# A minibinder against a LytR/AlgR family response regulator

A tyrosine sat near the middle of the site, on a helix lined with leucine, isoleucine and methionine, with charged residues at one end and a hydrophobic strand alongside. This surface belonged to a LytR/AlgR family response regulator transcription factor from Eubacteriales, and the binder was an 87-residue miniprotein. Every structure and binding outcome described here comes from computational prediction, not from measurement.

Target sequence: MHQTTTLHESGFDGEKKDDRKILKQYLEKIMGYMEENKCSRKRFLVLPYRKNEFVLDEEEIEYIERDKRITKIHTLNGIVLTTMKMSEVEAYLDKERFVMCHNSFIVNLEKIRIFGRAEITLRSGDKVPISRSHWKQTRDTFERWTEENMKKGGV

Starting binder: MEPIWFSFNKIVTPQQIAEQFNKYGFDAYVIPLGGGKYFAIVASRPKDGKREYVTVTEKNPKEPSEVLVGRYPEDTMKIIRELLKKL

The two are predicted to dock like this:
């Protein structure tokens, strides 16, 4: 037998029944969201805030800001709040499209309008700082992204 | 359509599932849910001129893993069964 034993079981277990219901609810929520997407490679987050969870397409994110105990996700259509910590959000973002440029800021590389020496200007006109300790990594990441995603010498 | 449960005789992390989907030609990533108690793995690939999405949900594994997989056409389900068996 070369296969891992995968058994489909429908027995009752009170604690497992609750978890299975929750997993099914999440599965259906996510599948419904993906079915409504038309034709793109979409990545998204599920962002808890208070007693609700918001599904947010990563393509909508311009930048992410930590403000005291709340994480603010700046999108094309407004600000989404979440109780997720910056480290948690960073861990699940597409690392090829997002970079932490400051302990309190993560930017979407696709949304950068101007890459400055001490700050980044986003397509909205908003500006976020680049910390000294994040400078080299932020610059190197942006240069690599530009190389892979934009024509050189053309505008 | 009813989603399908798969049980493992070991702990299988969401990252391991995503990596396995990637080996089979998907673009897969992990989404934390419920404050990290649960996870979703979303994998996608081009198929028949469209993009096919496959979703898996799992409790943060503390014991031999149990995952829930959406229901998809049988050619896709064969791939999913194979990639899960090889974890």
């Amino acid at each position: 037998m070369h296969q891992t034993t995968t058994l489909h079981e429908s027995g009752f277990d009170g604690e497992k029944k609750d978890d299975r219901k929750i997993l099914k609810q999440y599965l259906e929520k996510i599948m419904g969201y993906m079915e409504e997407n038309k034709c793109s490679r979409k990545r998204f987050l599920v962002l808890p805030y208070r007693k609700n969870e918001f599904v947010l397409d990563e393509e909508e994110i311009e930048y992410i800001e930590r403000d005291k105990r709340i994480t603010k996700i700046h999108t094309l259509n407004g600000i989404v709040l979440t109780t997720m910590k910056m480290s948690e959000v960073e861990a699940y973002l597409d690392k090829e499209r997002f970079v932490m440029c400051h302990n309190s800021f993560i930017v979407n590389l696709e949304k950068i309008r101007i890459f400055g020496r001490a700050e980044i200007t986003l397509r909205s006109g908003d500006k976020v700082p680049i910390s000294r300790s994040h400078w080299k990594q932020t610059r190197d990441t942006f240069e690599r992204w530009t190389e892979e995603n934009m024509k050189k010498g053309g505008v | 359509m009813e989603p399908i449960w798969f049980s493992f005789n070991k702990i299988v992390t969401p990252q391991q599932i995503a990596e396995q989907f990637n080996k089979y030609g998907f673009d897969a990533y992990v989404i934390p849910l419920g404050g990290g108690k649960y996870f979703a793995i979303v994998a996608s690939r081009p198929k028949d001129g469209k993009r096919e999405y496959v979703t898996v949900t799992e409790k943060n594994p503390k014991e031999p893993s149990e995952v829930l997989v959406g229901r998809y056409p049988e050619d896709t389900m064969k791939i999913i069964r194979e990639l899960l068996k090889k974890l």

In the starting model, the binder laid its β-sheet across the site. The central tyrosine, target Y26, met binder L33, Y38 and T57 and hydrogen-bonded to the backbone of binder G34. Each variant was made from the incumbent, the best design up to that point, and compared with it. All substitutions were in the binder.

## L87F

The predicted verdict on L87F was unchanged binding. Neither leucine nor the larger phenylalanine made steady contact with the target from this C-terminal position, so the ring apparently had nothing to engage. The starting design remained the incumbent.

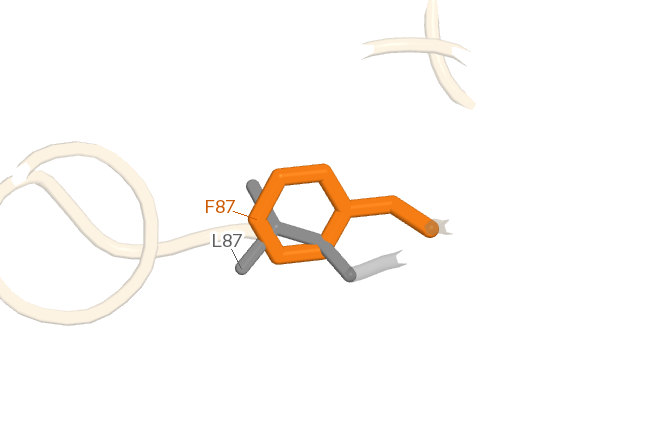
L87F, with no target residue near enough to draw; close-ups show the old side chain in gray, the new one in orange and target residues in blue. Here and below, any dashes link polar atoms that lie close in one sampled model; the discussion ignores those that don't recur across predictions.

## E66V

By the model's reckoning, the E66V variant was a far weaker binder than the incumbent. Binder E66, on the fifth strand, had formed a salt bridge with target R20, and with valine the complex could not be modelled reliably. Valine suits a strand but offers an arginine no countercharge, so the lost ion pair was the likely cause. Glutamate was kept.

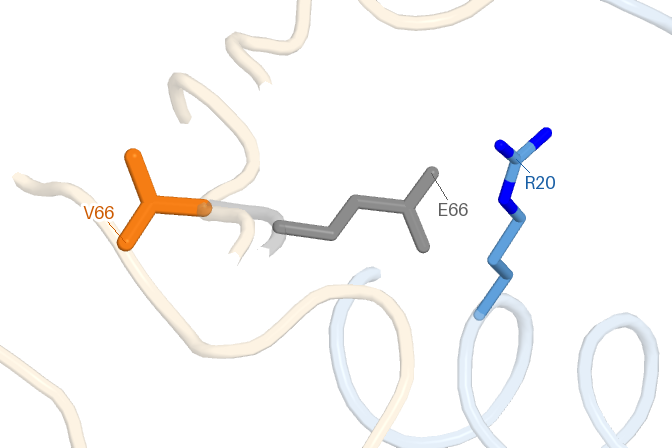
E66V beside target R20, with the variant laid onto the earlier design's pose.

## P3Y and Y72H

As far as predicted binding went, P3Y with Y72H was neutral. Binder Y3 kept the proline's contacts with target K24 and L27 and reached on to hydrogen-bond with target E28. In another loop, H72 gave up the tyrosine's contact with target M31.

Elsewhere, binder M1 met target M31 and binder L68 met target L23, while binder E2 lost its salt bridge to target K24 and binder V42 left target F44. Gains and losses may have cancelled, and neither substitution was retained.

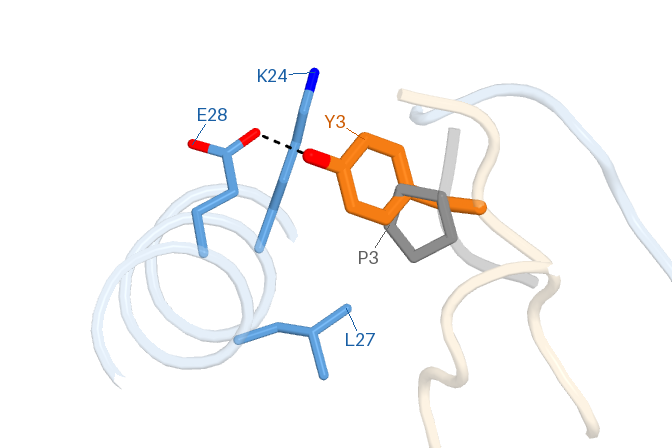
P3Y with target K24, L27 and E28.

## F6I and R71V

Checked in silico, F6I with R71V looked like a wash. Binder position 6, on the first strand, had no steady hold on the target with either side chain. Loop position 71 only grazed target M31, whether as arginine or valine. Both seemed peripheral to recognition, and the incumbent stood.

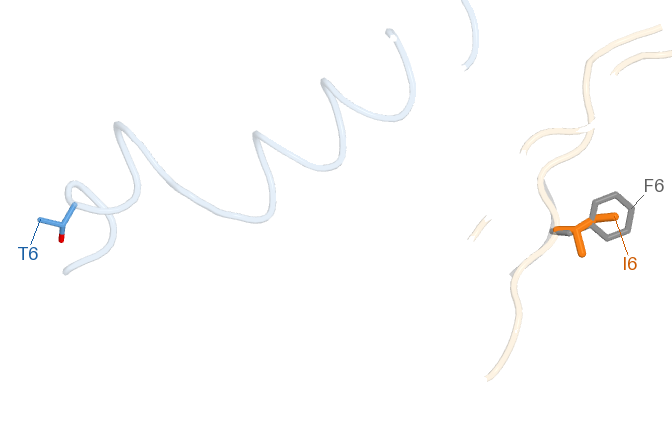
F6I near target T6.

## Y38K

The binder with Y38K was predicted to underperform the incumbent. From the third strand, binder Y38 had hydrogen-bonded to target D19 while resting against that residue and target I22, L23 and Y26. The lysine variant gave no trustworthy binding geometry. Lysine could in principle pair with the aspartate, but its thin, flexible chain was probably a poor replacement for a broad ring on a largely nonpolar surface. Tyrosine stayed.

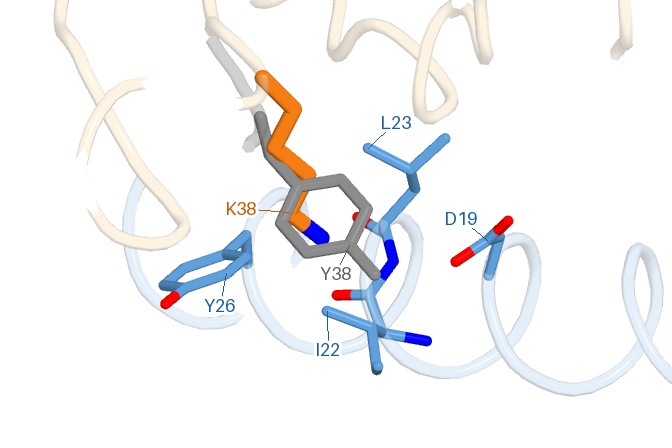
Y38K overlaid on the earlier design's pose, with target D19, I22, L23 and Y26.

## A40G and E58R

In the predictions, the variant carrying A40G and E58R was as good a binder as the incumbent. Binder position 40, on the third strand, skimmed target I30 before and after, as did position 58, on the fourth, with target L23. Binder T55 added a contact with target M31. Removing a methyl group and reversing a charge thus had little net effect at these marginal contacts, and the pair was set aside.

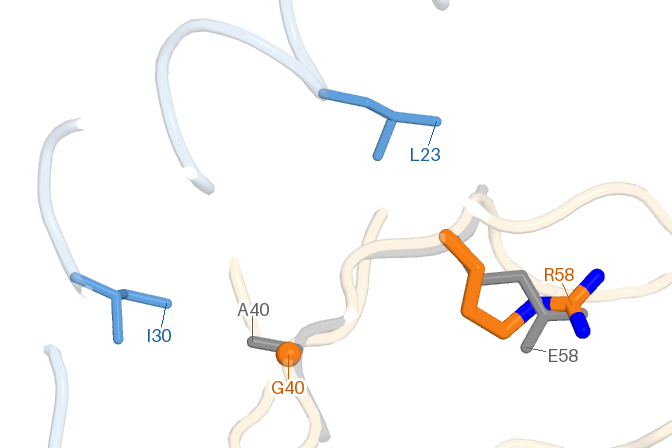
E58R and A40G with target L23 and I30.

## Q15L and L33K

The computed verdict on Q15L with L33K was sharply reduced binding. Binder Q15, in the first helix, had made no steady target contact, whereas L33, on the second strand, had nestled among target Y26, I30 and V46. No reliable arrangement emerged for the variant. The cost of burying a lysine charge among those side chains was the more plausible explanation, although the substitutions were not tested separately. Both were dropped.

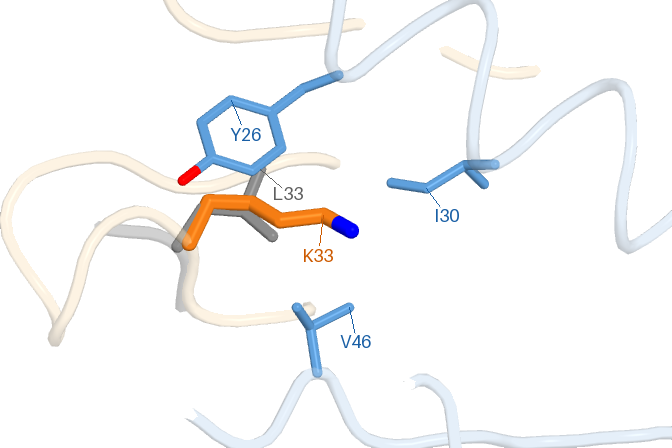
L33K among target Y26, I30 and V46, with the variant placed on the earlier design's pose.

## W5L and R71V

The model rated the variant with W5L and R71V a much weaker binder than the incumbent. Binder W5, on the first strand, had lain against target R20 and L23, and R71 had only brushed target M31. The variant could not be placed with confidence.

Because R71V had been tolerated alongside F6I, suspicion fell on W5L. An aromatic face can stack against an arginine in a way that leucine cannot, which may have mattered here. The incumbent was unchanged.

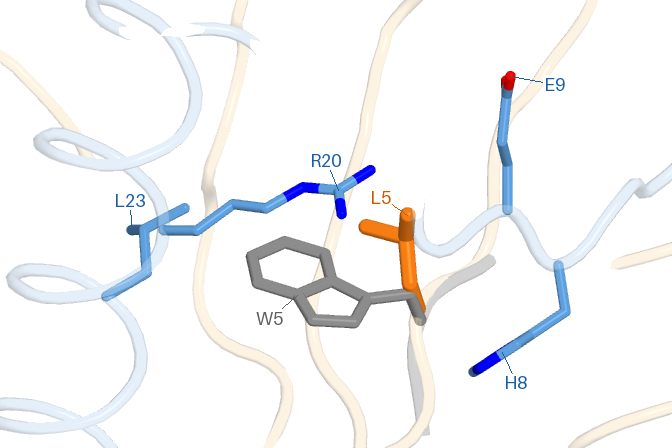
W5L superimposed on the earlier design's pose, with target H8, E9, R20 and L23.

## I31V

For predicted binding to the target, I31V was beneficial. On the binder's second strand, valine touched target F44 and V46 just as isoleucine had, while nearby binder Y29 lost a hydrogen bond to the backbone of target F44. Valine keeps the β-branched shape with one carbon fewer and may have fitted more comfortably, but the contacts alone did not explain the gain. This variant became the incumbent.

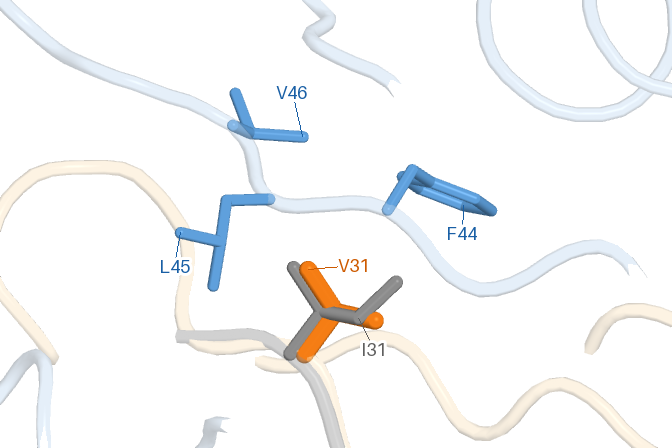
I31V against target F44, L45 and V46.

## V30F and L87A

In silico, V30F with L87A looked like a downgrade in binding. Binder F30, on the second strand, met target Y92 as the valine had, and position 87 remained out of steady contact. Binder Y29 regained its backbone hydrogen bond to target F44 and also leaned against that residue, but binder V31 lost touch with target V46.

The bulky ring may have disturbed the seating of the strand, though a contribution from L87A could not be excluded. Neither was carried forward.

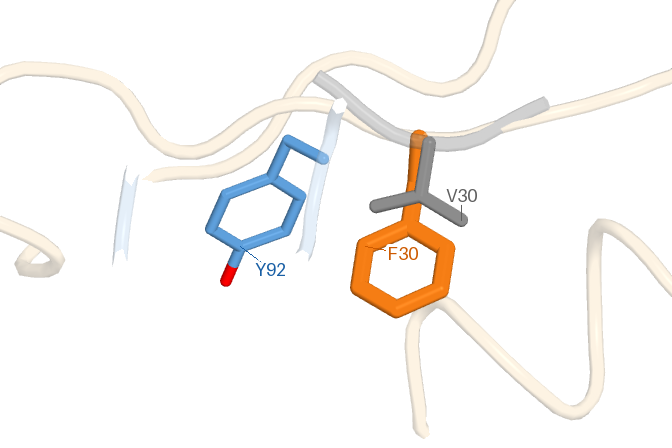
V30F next to target Y92.

## E58Q and L87Y

The binder with E58Q and L87Y was predicted to outbind the incumbent. Binder Q58 removed a negative charge yet, like the glutamate, only skirted target L23, and Y87 found no steady partner on the target. The contacts offered no explanation, and neither substitution could be credited alone. Both joined I31V in the new incumbent.

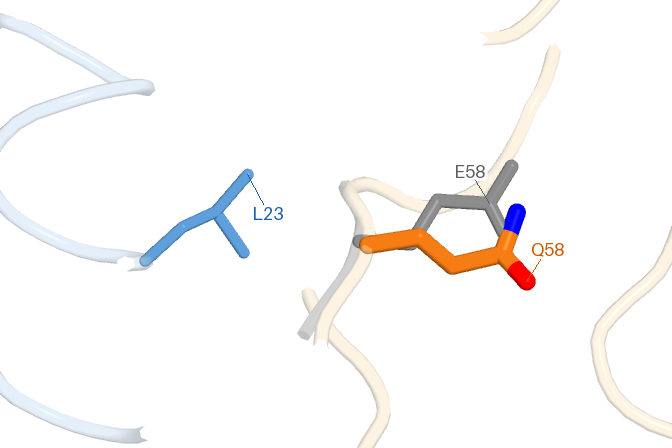
E58Q near target L23.

## W5Y

Regarding the target, the W5Y variant was computed to be a far worse binder than the incumbent. Tryptophan had spanned target R20 and L23, and with tyrosine no dependable model of the complex was obtained. In this sequence an aromatic ring was not enough, perhaps because the smaller one covered less of the target helix. The incumbent kept W5.

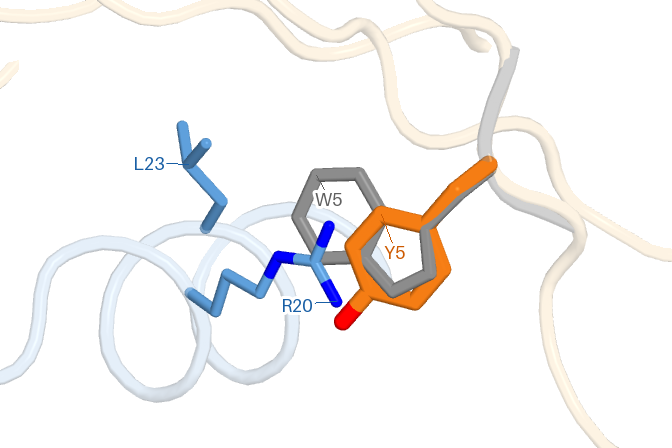
W5Y laid onto the earlier design's pose, beside target R20 and L23.

## G70S and Y72D

The model's verdict on G70S with Y72D was essentially unchanged binding. In the loop after the binder's fifth strand, S70 settled against target M31, where glycine had only grazed target L27 and M31. D72 lost the tyrosine's contact with that methionine, so one position may have compensated for the other.

Farther away, binder V42 gained target M34 and binder Y53 gained target K38. Binder P3 left target K24, and Y53 lost a hydrogen bond to the backbone of target K42. The pair was not adopted.

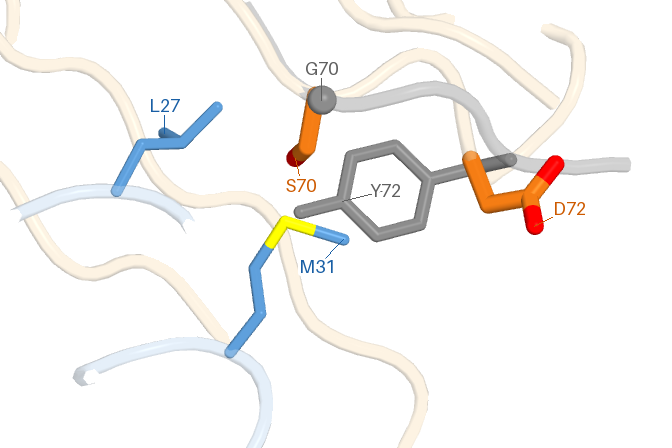
G70S and Y72D with target L27 and M31.

## E66K and V69P

By the model's estimate, the variant with E66K and V69P bound far more weakly than the incumbent. Binder E66 had paired with target R20, and V69 had lightly touched target L27. The variant's placement was too uncertain to read contacts from.

Lysine would set a positive charge beside the arginine, and proline, which lacks a backbone NH, could disrupt the fifth strand. Either might have sufficed, and the result agreed with that of E66V. Both were discarded.

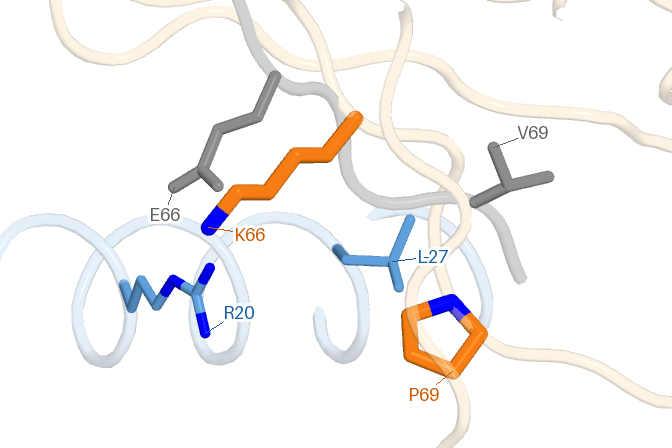
V69P and E66K on the earlier design's pose, with target R20 and L27.

## W5Y and N60E

As far as modelled binding was concerned, W5Y with N60E was beneficial. Binder Y5 kept the contact with target R20 but not with target L23, which binder L68 now reached. Binder R51 also no longer held its charge close to the like charge of target R41. Loop position 60 made no steady target contact as asparagine or glutamate.

W5Y alone had fared very poorly on the same incumbent, so N60E made the difference in the presence of tyrosine. The contacts did not reveal how, and N60E was never tried with tryptophan. The pair was carried forward as the new incumbent.

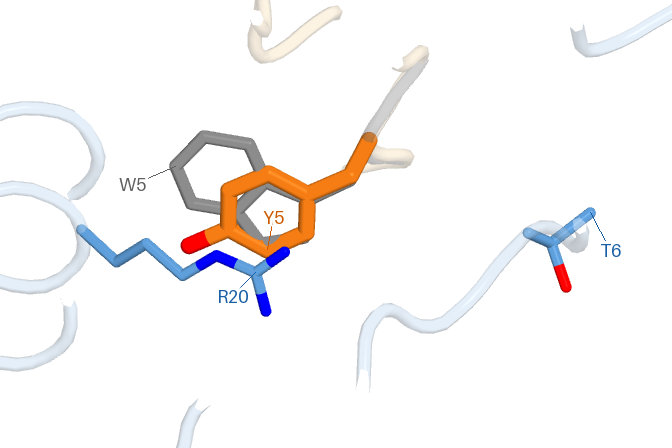
W5Y with target T6 and R20, the old binder laid onto the new pose.

## L33V

Checked computationally, L33V looked like a severe downgrade in binding. Binder V33 still touched target Y26 and V46 but no longer reached target I30, and binder Y29 lost its contact with target F44. Since valine is also hydrophobic, the result suggested that this pocket needed leucine's length and shape. L33 was retained.

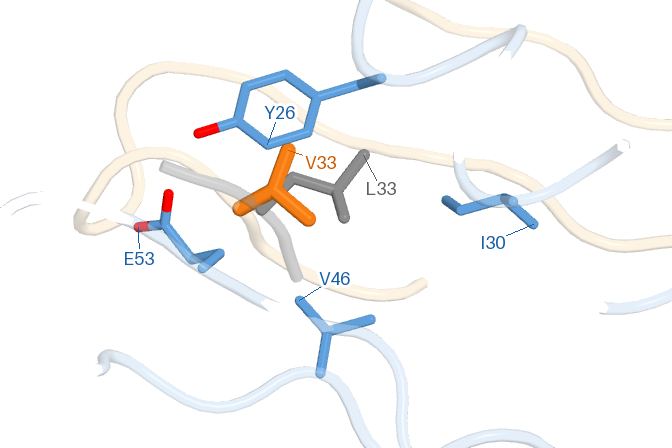
L33V with target Y26, I30, V46 and E53.

## L33A and R71L

The binder with L33A and R71L was predicted to fall far short of the incumbent. Binder A33 kept target Y26 and V46 but lost I30, while L71 lost the arginine's faint contact with target M31. The binder shifted on the target, and its E2, D27 and Y29 gave up contacts with target K24, R41 and F44, respectively.

The parallel with L33V pointed to an underfilled pocket, although R71L was not tested alone. The incumbent stood.

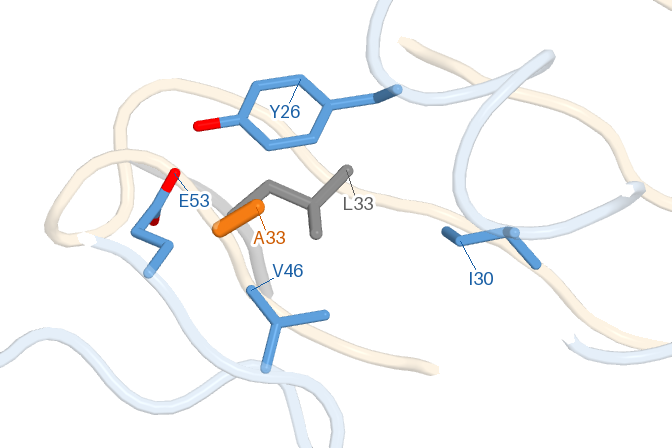
L33A with target Y26, I30, V46 and E53.

## The final design

The best design overall was the one reached with W5Y and N60E, which also carried I31V, E58Q and L87Y. It had a confidently modelled interface and was predicted to bind far better than the starting design.

Final binder: MEPIYFSFNKIVTPQQIAEQFNKYGFDAYVVPLGGGKYFAIVASRPKDGKREYVTVTQKEPKEPSEVLVGRYPEDTMKIIRELLKKY

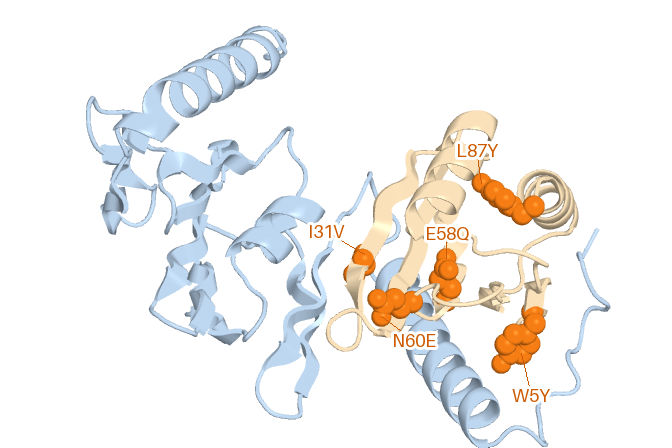
The whole final complex, with the target in pale blue, the binder in pale orange and the side chains that differ from the start as orange spheres.

## What the target wanted

The predictions favored leucine at binder position 33, reaching target Y26, I30 and V46, and tyrosine at 38, combining a nonpolar face with a hydrogen bond to target D19. Beside target R20 they favored glutamate at 66 and an aromatic residue at 5, either tryptophan or, only when accompanied by E60, tyrosine. Compact valines suited position 31, against target F44 and V46, and apparently position 30, against target Y92. Q58 and Y87 were favored together, for reasons that remained unclear.

Binder Y29, Y53, T55, T57 and L68 also lined the final interface, along with salt bridges from binder E2, D27 and K59 to target K24, R41 and D19, but none of these binder positions was varied.

The predictions argued against shortening L33, replacing Y38 with lysine or removing the acid at 66. On the less certain evidence of paired substitutions, they also disfavored a charge at 33, leucine at 5, a bulky ring at 30 and proline at 69. Extra contacts around the rim did not by themselves improve predicted binding.